# A nanobody against a DUF1203 protein

Our target was a DUF1203 domain-containing protein from Hyphomicrobiales.

Target sequence: MPFRIRGIDPAAVAAAFALDDDGLAAIGAVRVIAEAGGGYPCRITLEEAEAGEDLILMNYEHQPASSPYGSRGPIYVRRRGLDRAGPLVLDHVPAQIRTRLLSVRAYDAADMIVEAEVVEGTELEALATAWLARPAIAYLHVHFARRGCFAARVERA

Starting nanobody, numbered sequentially along the chain: QVQLQESGGGLVQAGGSLRLSCAASGRTSGIVAMGWYRQAPGKERELVATILITGEIYYADSVRGRFTIARDNAKNTVYLQMNSLNPEDTAVYYCNAALLDVSRRRLEAYWGQGTQVTVSS

Predicted complex (target, then binder):
Amino acid sequence: MPFRIRGIDPAAVAAAFALDDDGLAAIGAVRVIAEAGGGYPCRITLEEAEAGEDLILMNYEHQPASSPYGSRGPIYVRRRGLDRAGPLVLDHVPAQIRTRLLSVRAYDAADMIVEAEVVEGTELEALATAWLARPAIAYLHVHFARRGCFAARVERA
Amino acid sequence: QVQLQESGGGLVQAGGSLRLSCAASGRTSGIVAMGWYRQAPGKERELVATILITGEIYYADSVRGRFTIARDNAKNTVYLQMNSLNPEDTAVYYCNAALLDVSRRRLEAYWGQGTQVTVSS
């Protein structure tokens, strides 16, 4: 089953870069300057931030569902990616996701989790292909397993 | 609550220009960014341009150099000047505003109803 991965819509988060430190604190966000050595995966661009780059770490409602699985969690967003539509990636797993241990959650059309696994990022393509072939599965959410950050939504292409 | 009213859409020949306007009303003191998104039939909604209250401006690569966003702070209005239009610019254009909601500890997005822009070849 062909699949697609999408970065989040910049409209949801771009305005965080207009806030001063008091405004960021008011929404539970912090400004971060990326250090060398990686570890700053952006949710908009689906790319790692470069050393020295201006970022915000913020709480984001990645699952706005009214089901018991409605949830919020931390994401990084980079200033550099705001001038792009969220990328739509077909049948390819971005490097920031492929290189990490993942928690993958399959949702049905009622936003209930019907399958879940922890896999290496290199296994995501096979898992997504298999799960999205099942009619009962509507979409997937991918989280980075260690810190739990929302990484991406995966859908049939 | 914030309400967004778009205007200025329409039909134009390729190479032509249009100017979109979006006026915000209601509780506008919390607005920290305003901008424009567009959605063509069968495509995802995409950023066109956004202007932050800091004055910073972001354009999608596809419109850079052709479109200009501007804000009239006195009227809580943003404008999108669209020049050198081509058929690929055909879409519904949506105004967007982001507001700081301190009580909910989040940024909230508000959207207009959209205005159709059609560029004929």

Every structure and binding outcome here is a prediction from a modeled interface, not a measurement.

## CDR3 and its neighbors

We began with R105K. In CDR3, the binder's Arg105 packed against target Ile27 and hydrogen-bonded to the backbone of Ala25. The substitution was predicted to be neutral, so the starting design remained the parent. Lysine kept the packing without the hydrogen bond, suggesting that this bond was dispensable.

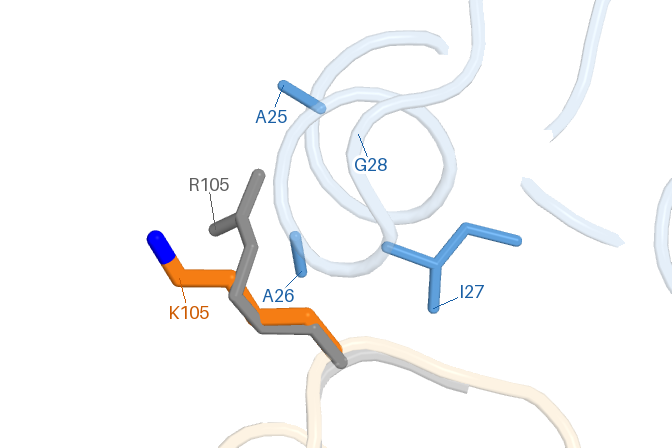
R105K near target Ala25 and Ile27, with the old side chain gray, the new one orange and target residues blue. These views use one predicted model apiece and draw its polar contacts as dashes; the text follows the consensus of the predictions, so the two can differ.

R105F+R106Q changed that arginine along with its neighbor, which formed a salt bridge with target Glu61 while lying near the like-charged Arg72. Predicted binding was weaker. No reliable pose emerged; removing the charge that paired with Glu61 may have contributed.

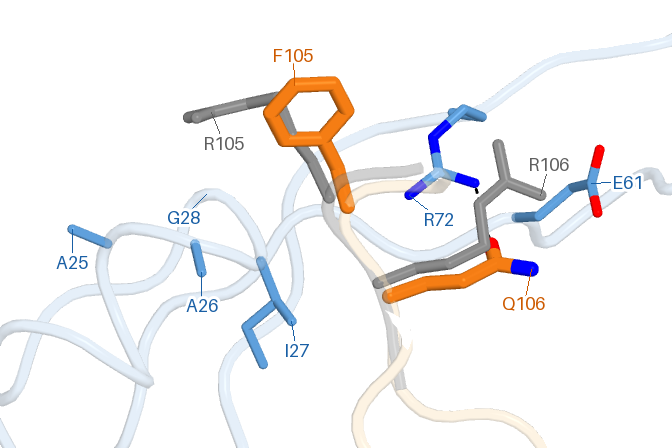
R105F+R106Q beside target Ala25, Ile27, Glu61 and Arg72.

Next came I53Y+L107F. Ile53, in CDR2, only grazed target Ala18, whereas CDR3's Leu107 lay against target Ala15, Ala16 and Ile27. Predicted affinity fell sharply. The model could not place this binder confidently, and either aromatic ring may have been too bulky.

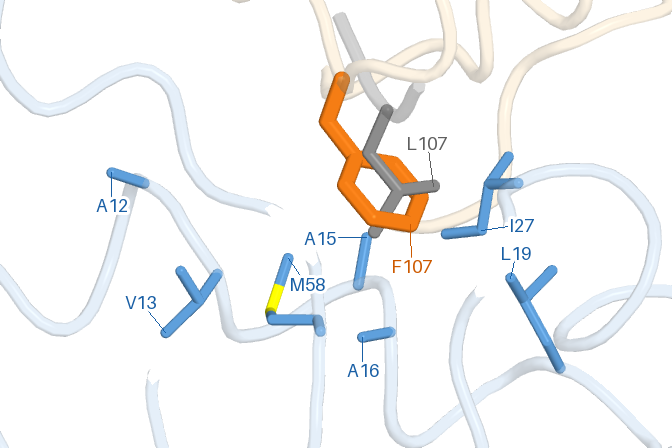
L107F among target Ala15, Ala16 and Ile27.

In Y59R+L100Q, the outgoing CDR2 tyrosine brushed target Asp83, and the CDR3 leucine rested on target Leu19. This variant was superior by the score and became the parent. Gln100 kept Leu19, reached Ile27 and hydrogen-bonded to the target's Gly23 backbone. Arg59 still made little contact, although its charge might suit the nearby Asp83. We could not credit either substitution alone.

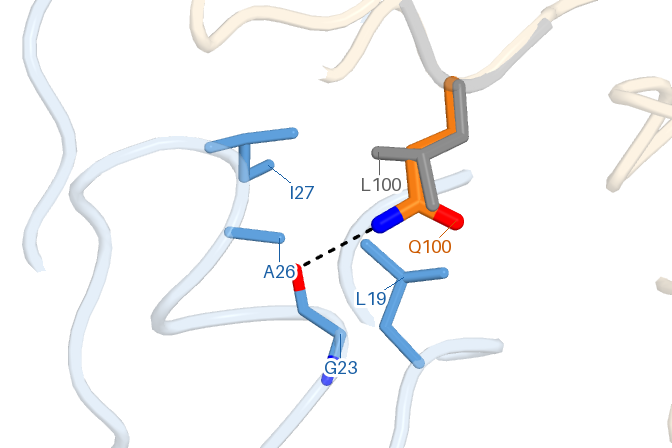
L100Q with target Leu19, Gly23 and Ile27.

## CDR1, CDR2 and the alanine-rich helix

V32I+R106F replaced a CDR1 valine touching target Ala15 and the arginine paired with target Glu61. Predicted binding was far weaker. Without a dependable pose, we could only suspect the missing charge, the larger residue at 32, or both.

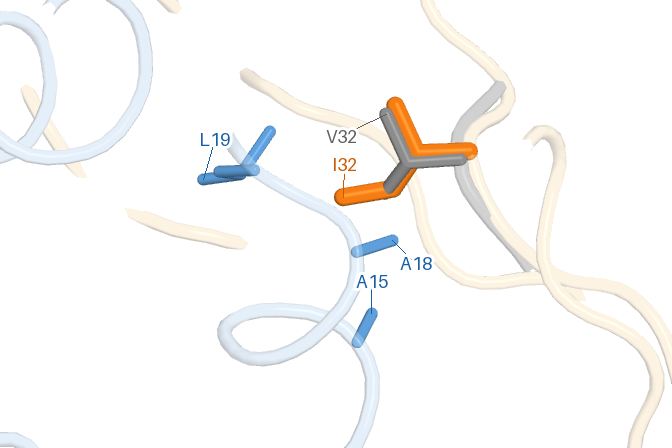
V32I next to target Ala15, Ala18 and Leu19.

With L52V+V102K, we turned to CDR2's Leu52, on target Ala18, and CDR3's Val102, on target Ala26. The pair was predicted to be deleterious. Both new residues kept those partners, but the binder's Thr54, Gln100 and Leu107 lost contact with Ala18, Leu19 and Val13, respectively. The fit along the helix may have loosened.

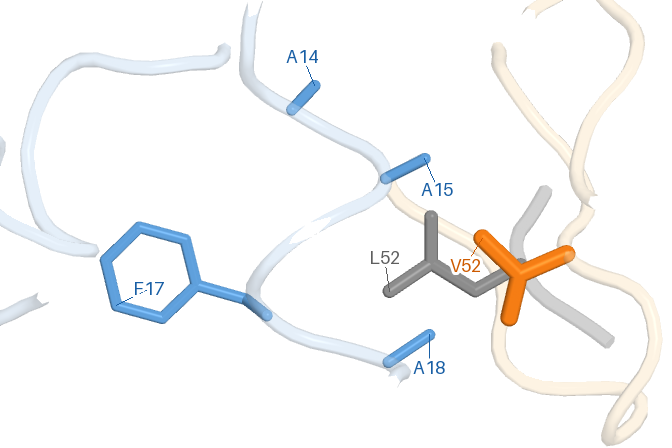
L52V facing target Ala15, Phe17 and Ala18.

T54S+R59Y shortened a CDR2 threonine that packed against target Ala18 and restored tyrosine where arginine skimmed target Asp83. Predicted affinity fell. Lacking threonine's methyl group, Ser54 hardly reached Ala18, and Tyr59 remained peripheral. Lost packing or lost charge could explain the result.

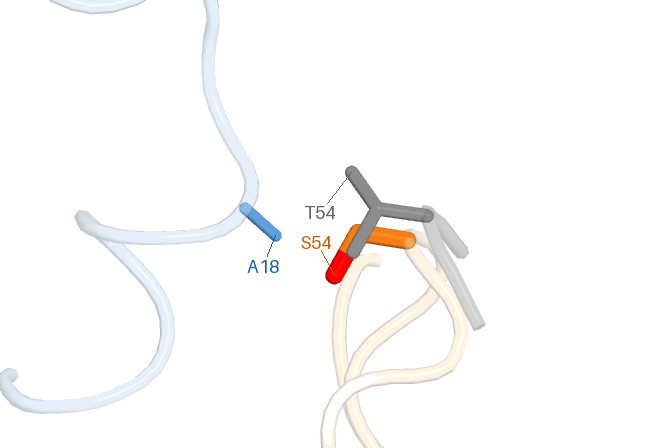
T54S beside target Ala18.

A33G removed a CDR1 methyl group that sat against target Ala15. Predicted binding was stronger, and we carried this variant forward. Gly33 had no persistent target contact, but the binder's Leu52 now reached Ala15, while its Tyr58 lost a hydrogen bond to target Arg79. Removing the methyl perhaps let the helix settle against the leucine.

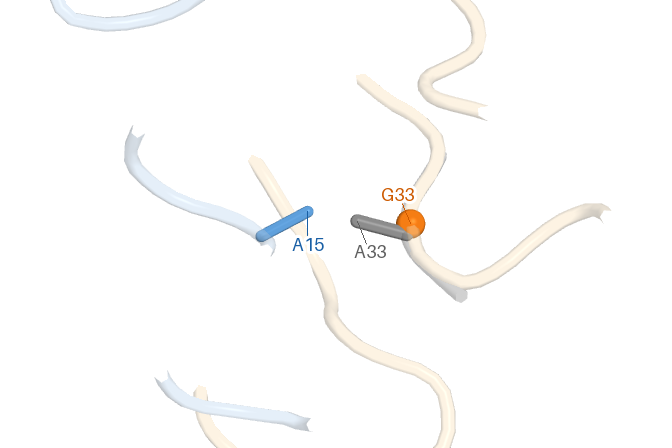
A33G opposite target Ala15.

Then came L52T+R105N. Leu52 covered target Ala15 and Ala18, while Arg105 lay on target Ile27 and used its own backbone to hydrogen-bond to Arg72. The variant was far inferior by the score. Its pose was uncertain, but short polar side chains plausibly covered these nonpolar surfaces poorly.

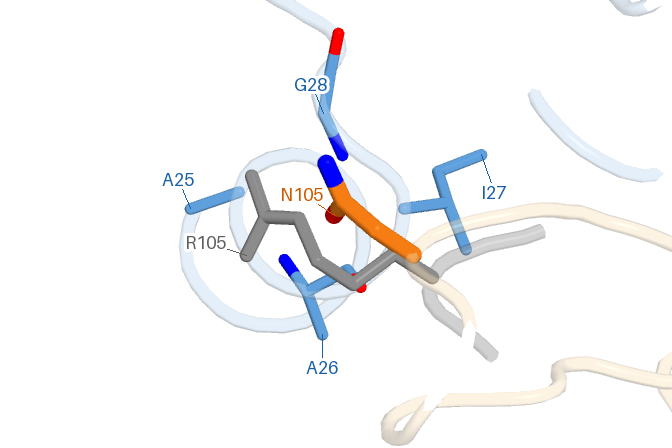
R105N near target Ala25, Ala26 and Ile27.

## The loops around Ala18, Leu19 and Ala26

D101Y+V102T altered adjacent CDR3 residues: an aspartate just brushing target Ile27 and the valine on target Ala26. Predicted binding weakened. Tyr101 found no lasting partner, and Thr102 stayed on Ala26. Farther along, the binder's Arg106 lost its salt bridge to Glu61 and Leu107 left Val13, hinting that the loop had shifted.

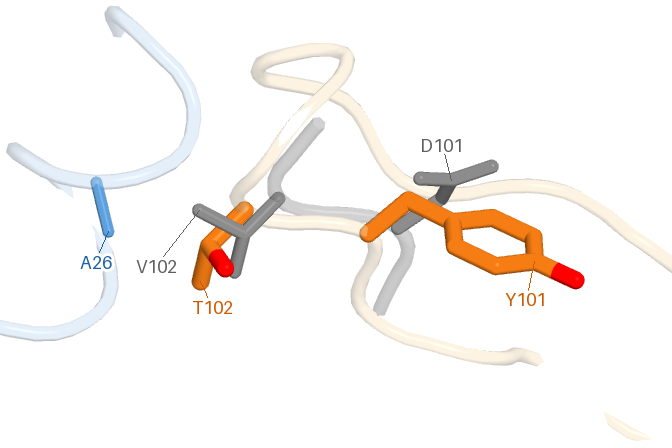
D101Y+V102T with target Ala26.

L52P changed only the leucine spanning target Ala15 and Ala18. It was predicted to be deleterious. Proline retained Ala18 but not Ala15, and the binder also lost packing from Val32 and Thr54, along with the salt bridge from its Arg64 to target Asp83. Proline's short reach and constrained backbone probably suited this site poorly.

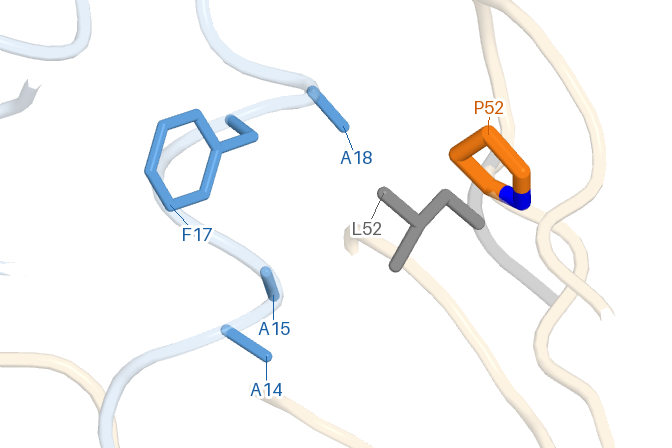
L52P against target Ala15, Phe17 and Ala18.

V32K+Q100L replaced the valine on target Ala15 and the glutamine contacting target Leu19, Gly23 and Ile27. Predicted affinity rose, giving us a new parent. Lys32 and Leu100 both packed against Leu19, the lysine presumably using its hydrocarbon stem, and the binder's Arg106 no longer sat close to the like-charged Arg72. Either substitution could have driven the gain, but glutamine's hydrogen bond was evidently not essential.

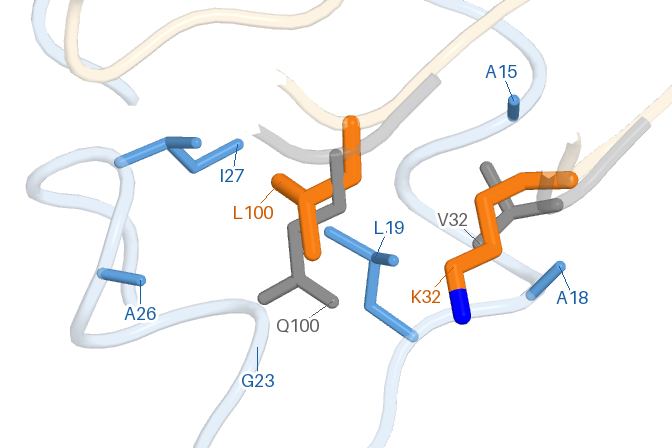
V32K+Q100L around target Ala15, Leu19, Gly23 and Ile27.

## The nonpolar patch from Ala11 to Ile27

L107D put an acid in place of the leucine nestled among target Ala12, Val13, Ala15, Ala16 and Ile27. Predicted affinity dropped steeply. No convincing pose remained, most likely because burying a carboxylate among nonpolar groups costs it its water without supplying a partner.

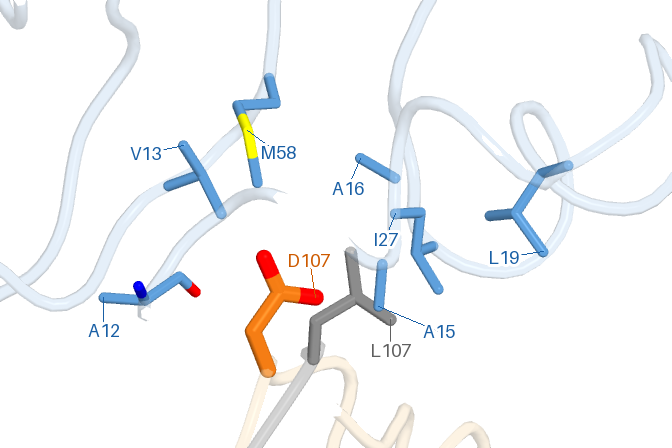
L107D amid target Ala12, Val13, Ala15, Ala16 and Ile27.

L52H+L107F changed that same leucine together with Leu52, which now spanned target Ala15, Phe17 and Ala18. Predicted binding was much weaker. His52 lost Ala15. Phe107 kept Ala15 and Ala16 and reached Leu19, but gave up Ala12, Val13 and Ile27. Although the effects were not separable, this suggested that shape mattered here as well as hydrophobicity.

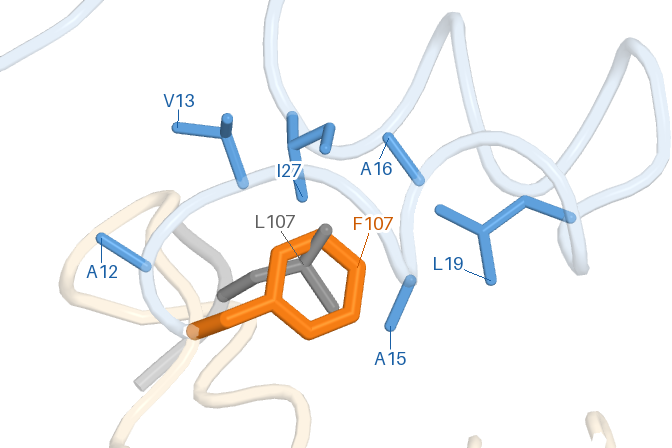
L107F with target Ala12, Val13, Ala15, Ala16, Leu19 and Ile27.

K32I exchanged the lysine lying on target Leu19 for a branched, nonpolar residue. The variant was inferior by the score. Ile32 touched both Ala15 and Leu19, so the local contacts did not explain the loss. Changes elsewhere might: the binder's Arg106 moved close to target Arg72 again, Arg105 lost its backbone hydrogen bond to that residue, and Ala109 left target Ala11.

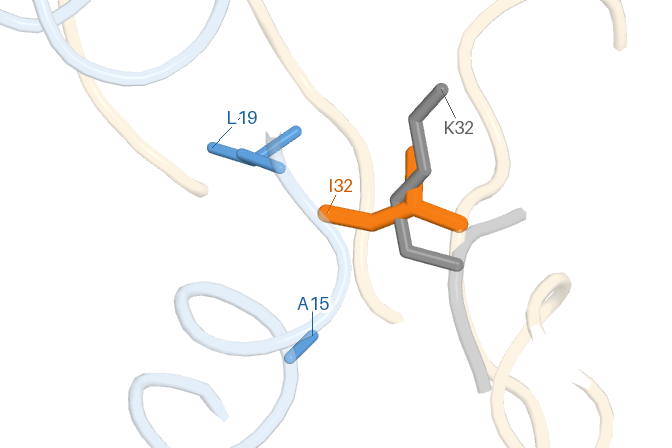
K32I alongside target Ala15 and Leu19.

N96Y+E108P changed CDR3 residues that made only glancing contact with target Ala11 and Ala12, respectively. Predicted affinity fell. Tyr96 packed against Ala11, while Pro108 held no stable contact. However, the binder's Ala109 lost Ala11, Leu107 lost Val13 and Arg105 lost its bond to Arg72. The ring or the proline may have displaced the loop.

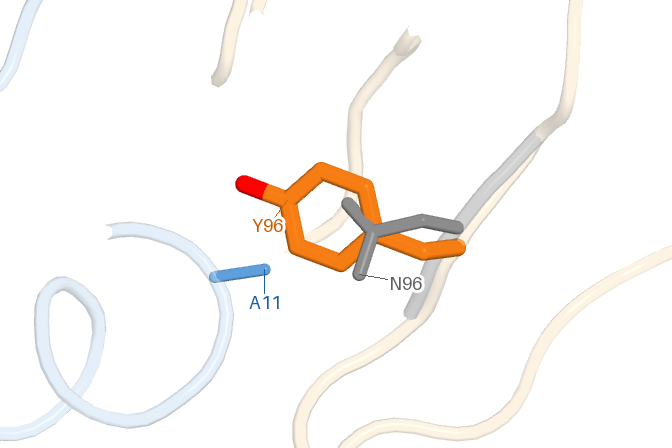
N96Y next to target Ala11.

## What this target wants

The best design overall was the V32K+Q100L variant. With Leu100 restored, it differed from the start by V32K+A33G+Y59R. It was far superior to the start by the score, and its interface was modeled with confidence.

Final sequence: QVQLQESGGGLVQAGGSLRLSCAASGRTSGIKGMGWYRQAPGKERELVATILITGEIYRADSVRGRFTIARDNAKNTVYLQMNSLNPEDTAVYYCNAALLDVSRRRLEAYWGQGTQVTVSS

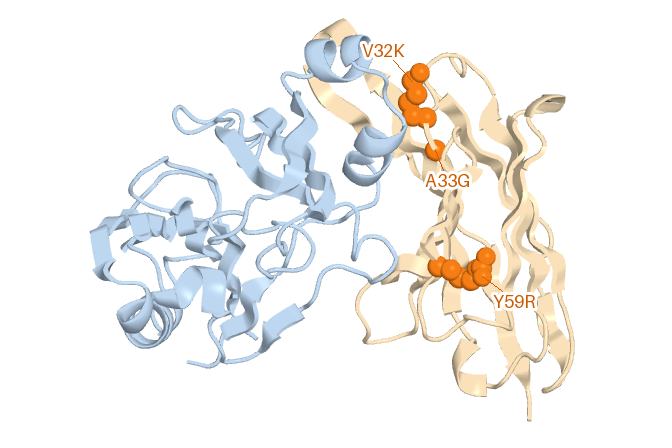
The final complex, with the target pale blue, the binder pale orange and side chains that differ from the start as orange spheres.

The predictions favored close nonpolar packing along the target's alanine-rich helix. Binder Leu107 covered Ala12, Val13, Ala15, Ala16 and Ile27, while Leu52 covered Ala15, Phe17 and Ala18. Every variant replacing either leucine was inferior by the score, although only L107D and L52P were tested alone. Glycine was preferred over alanine at binder position 33, and lysine over isoleucine at 32. Lys32 and Leu100 shared target Leu19, with Thr54 on Ala18 and Val102 on Ala26.

Around that core, the models paired complementary charges: binder Arg106 with target Glu61, Glu44 with Arg4 and Arg6, Glu56 with Arg79, and Arg64 with Asp83. The framework's Tyr37 and Trp111 lay on target Ala11. Of these positions only 106 was varied, always with another substitution. Binder position 105 tolerated either arginine or lysine.

The predictions therefore favored keeping both leucines, leaving room at 33 and retaining the positive charge at 106. They argued against an acid at 107, proline at 52 and, less directly, aromatic bulk at 107 or new contacts gained at the expense of CDR3's existing fit.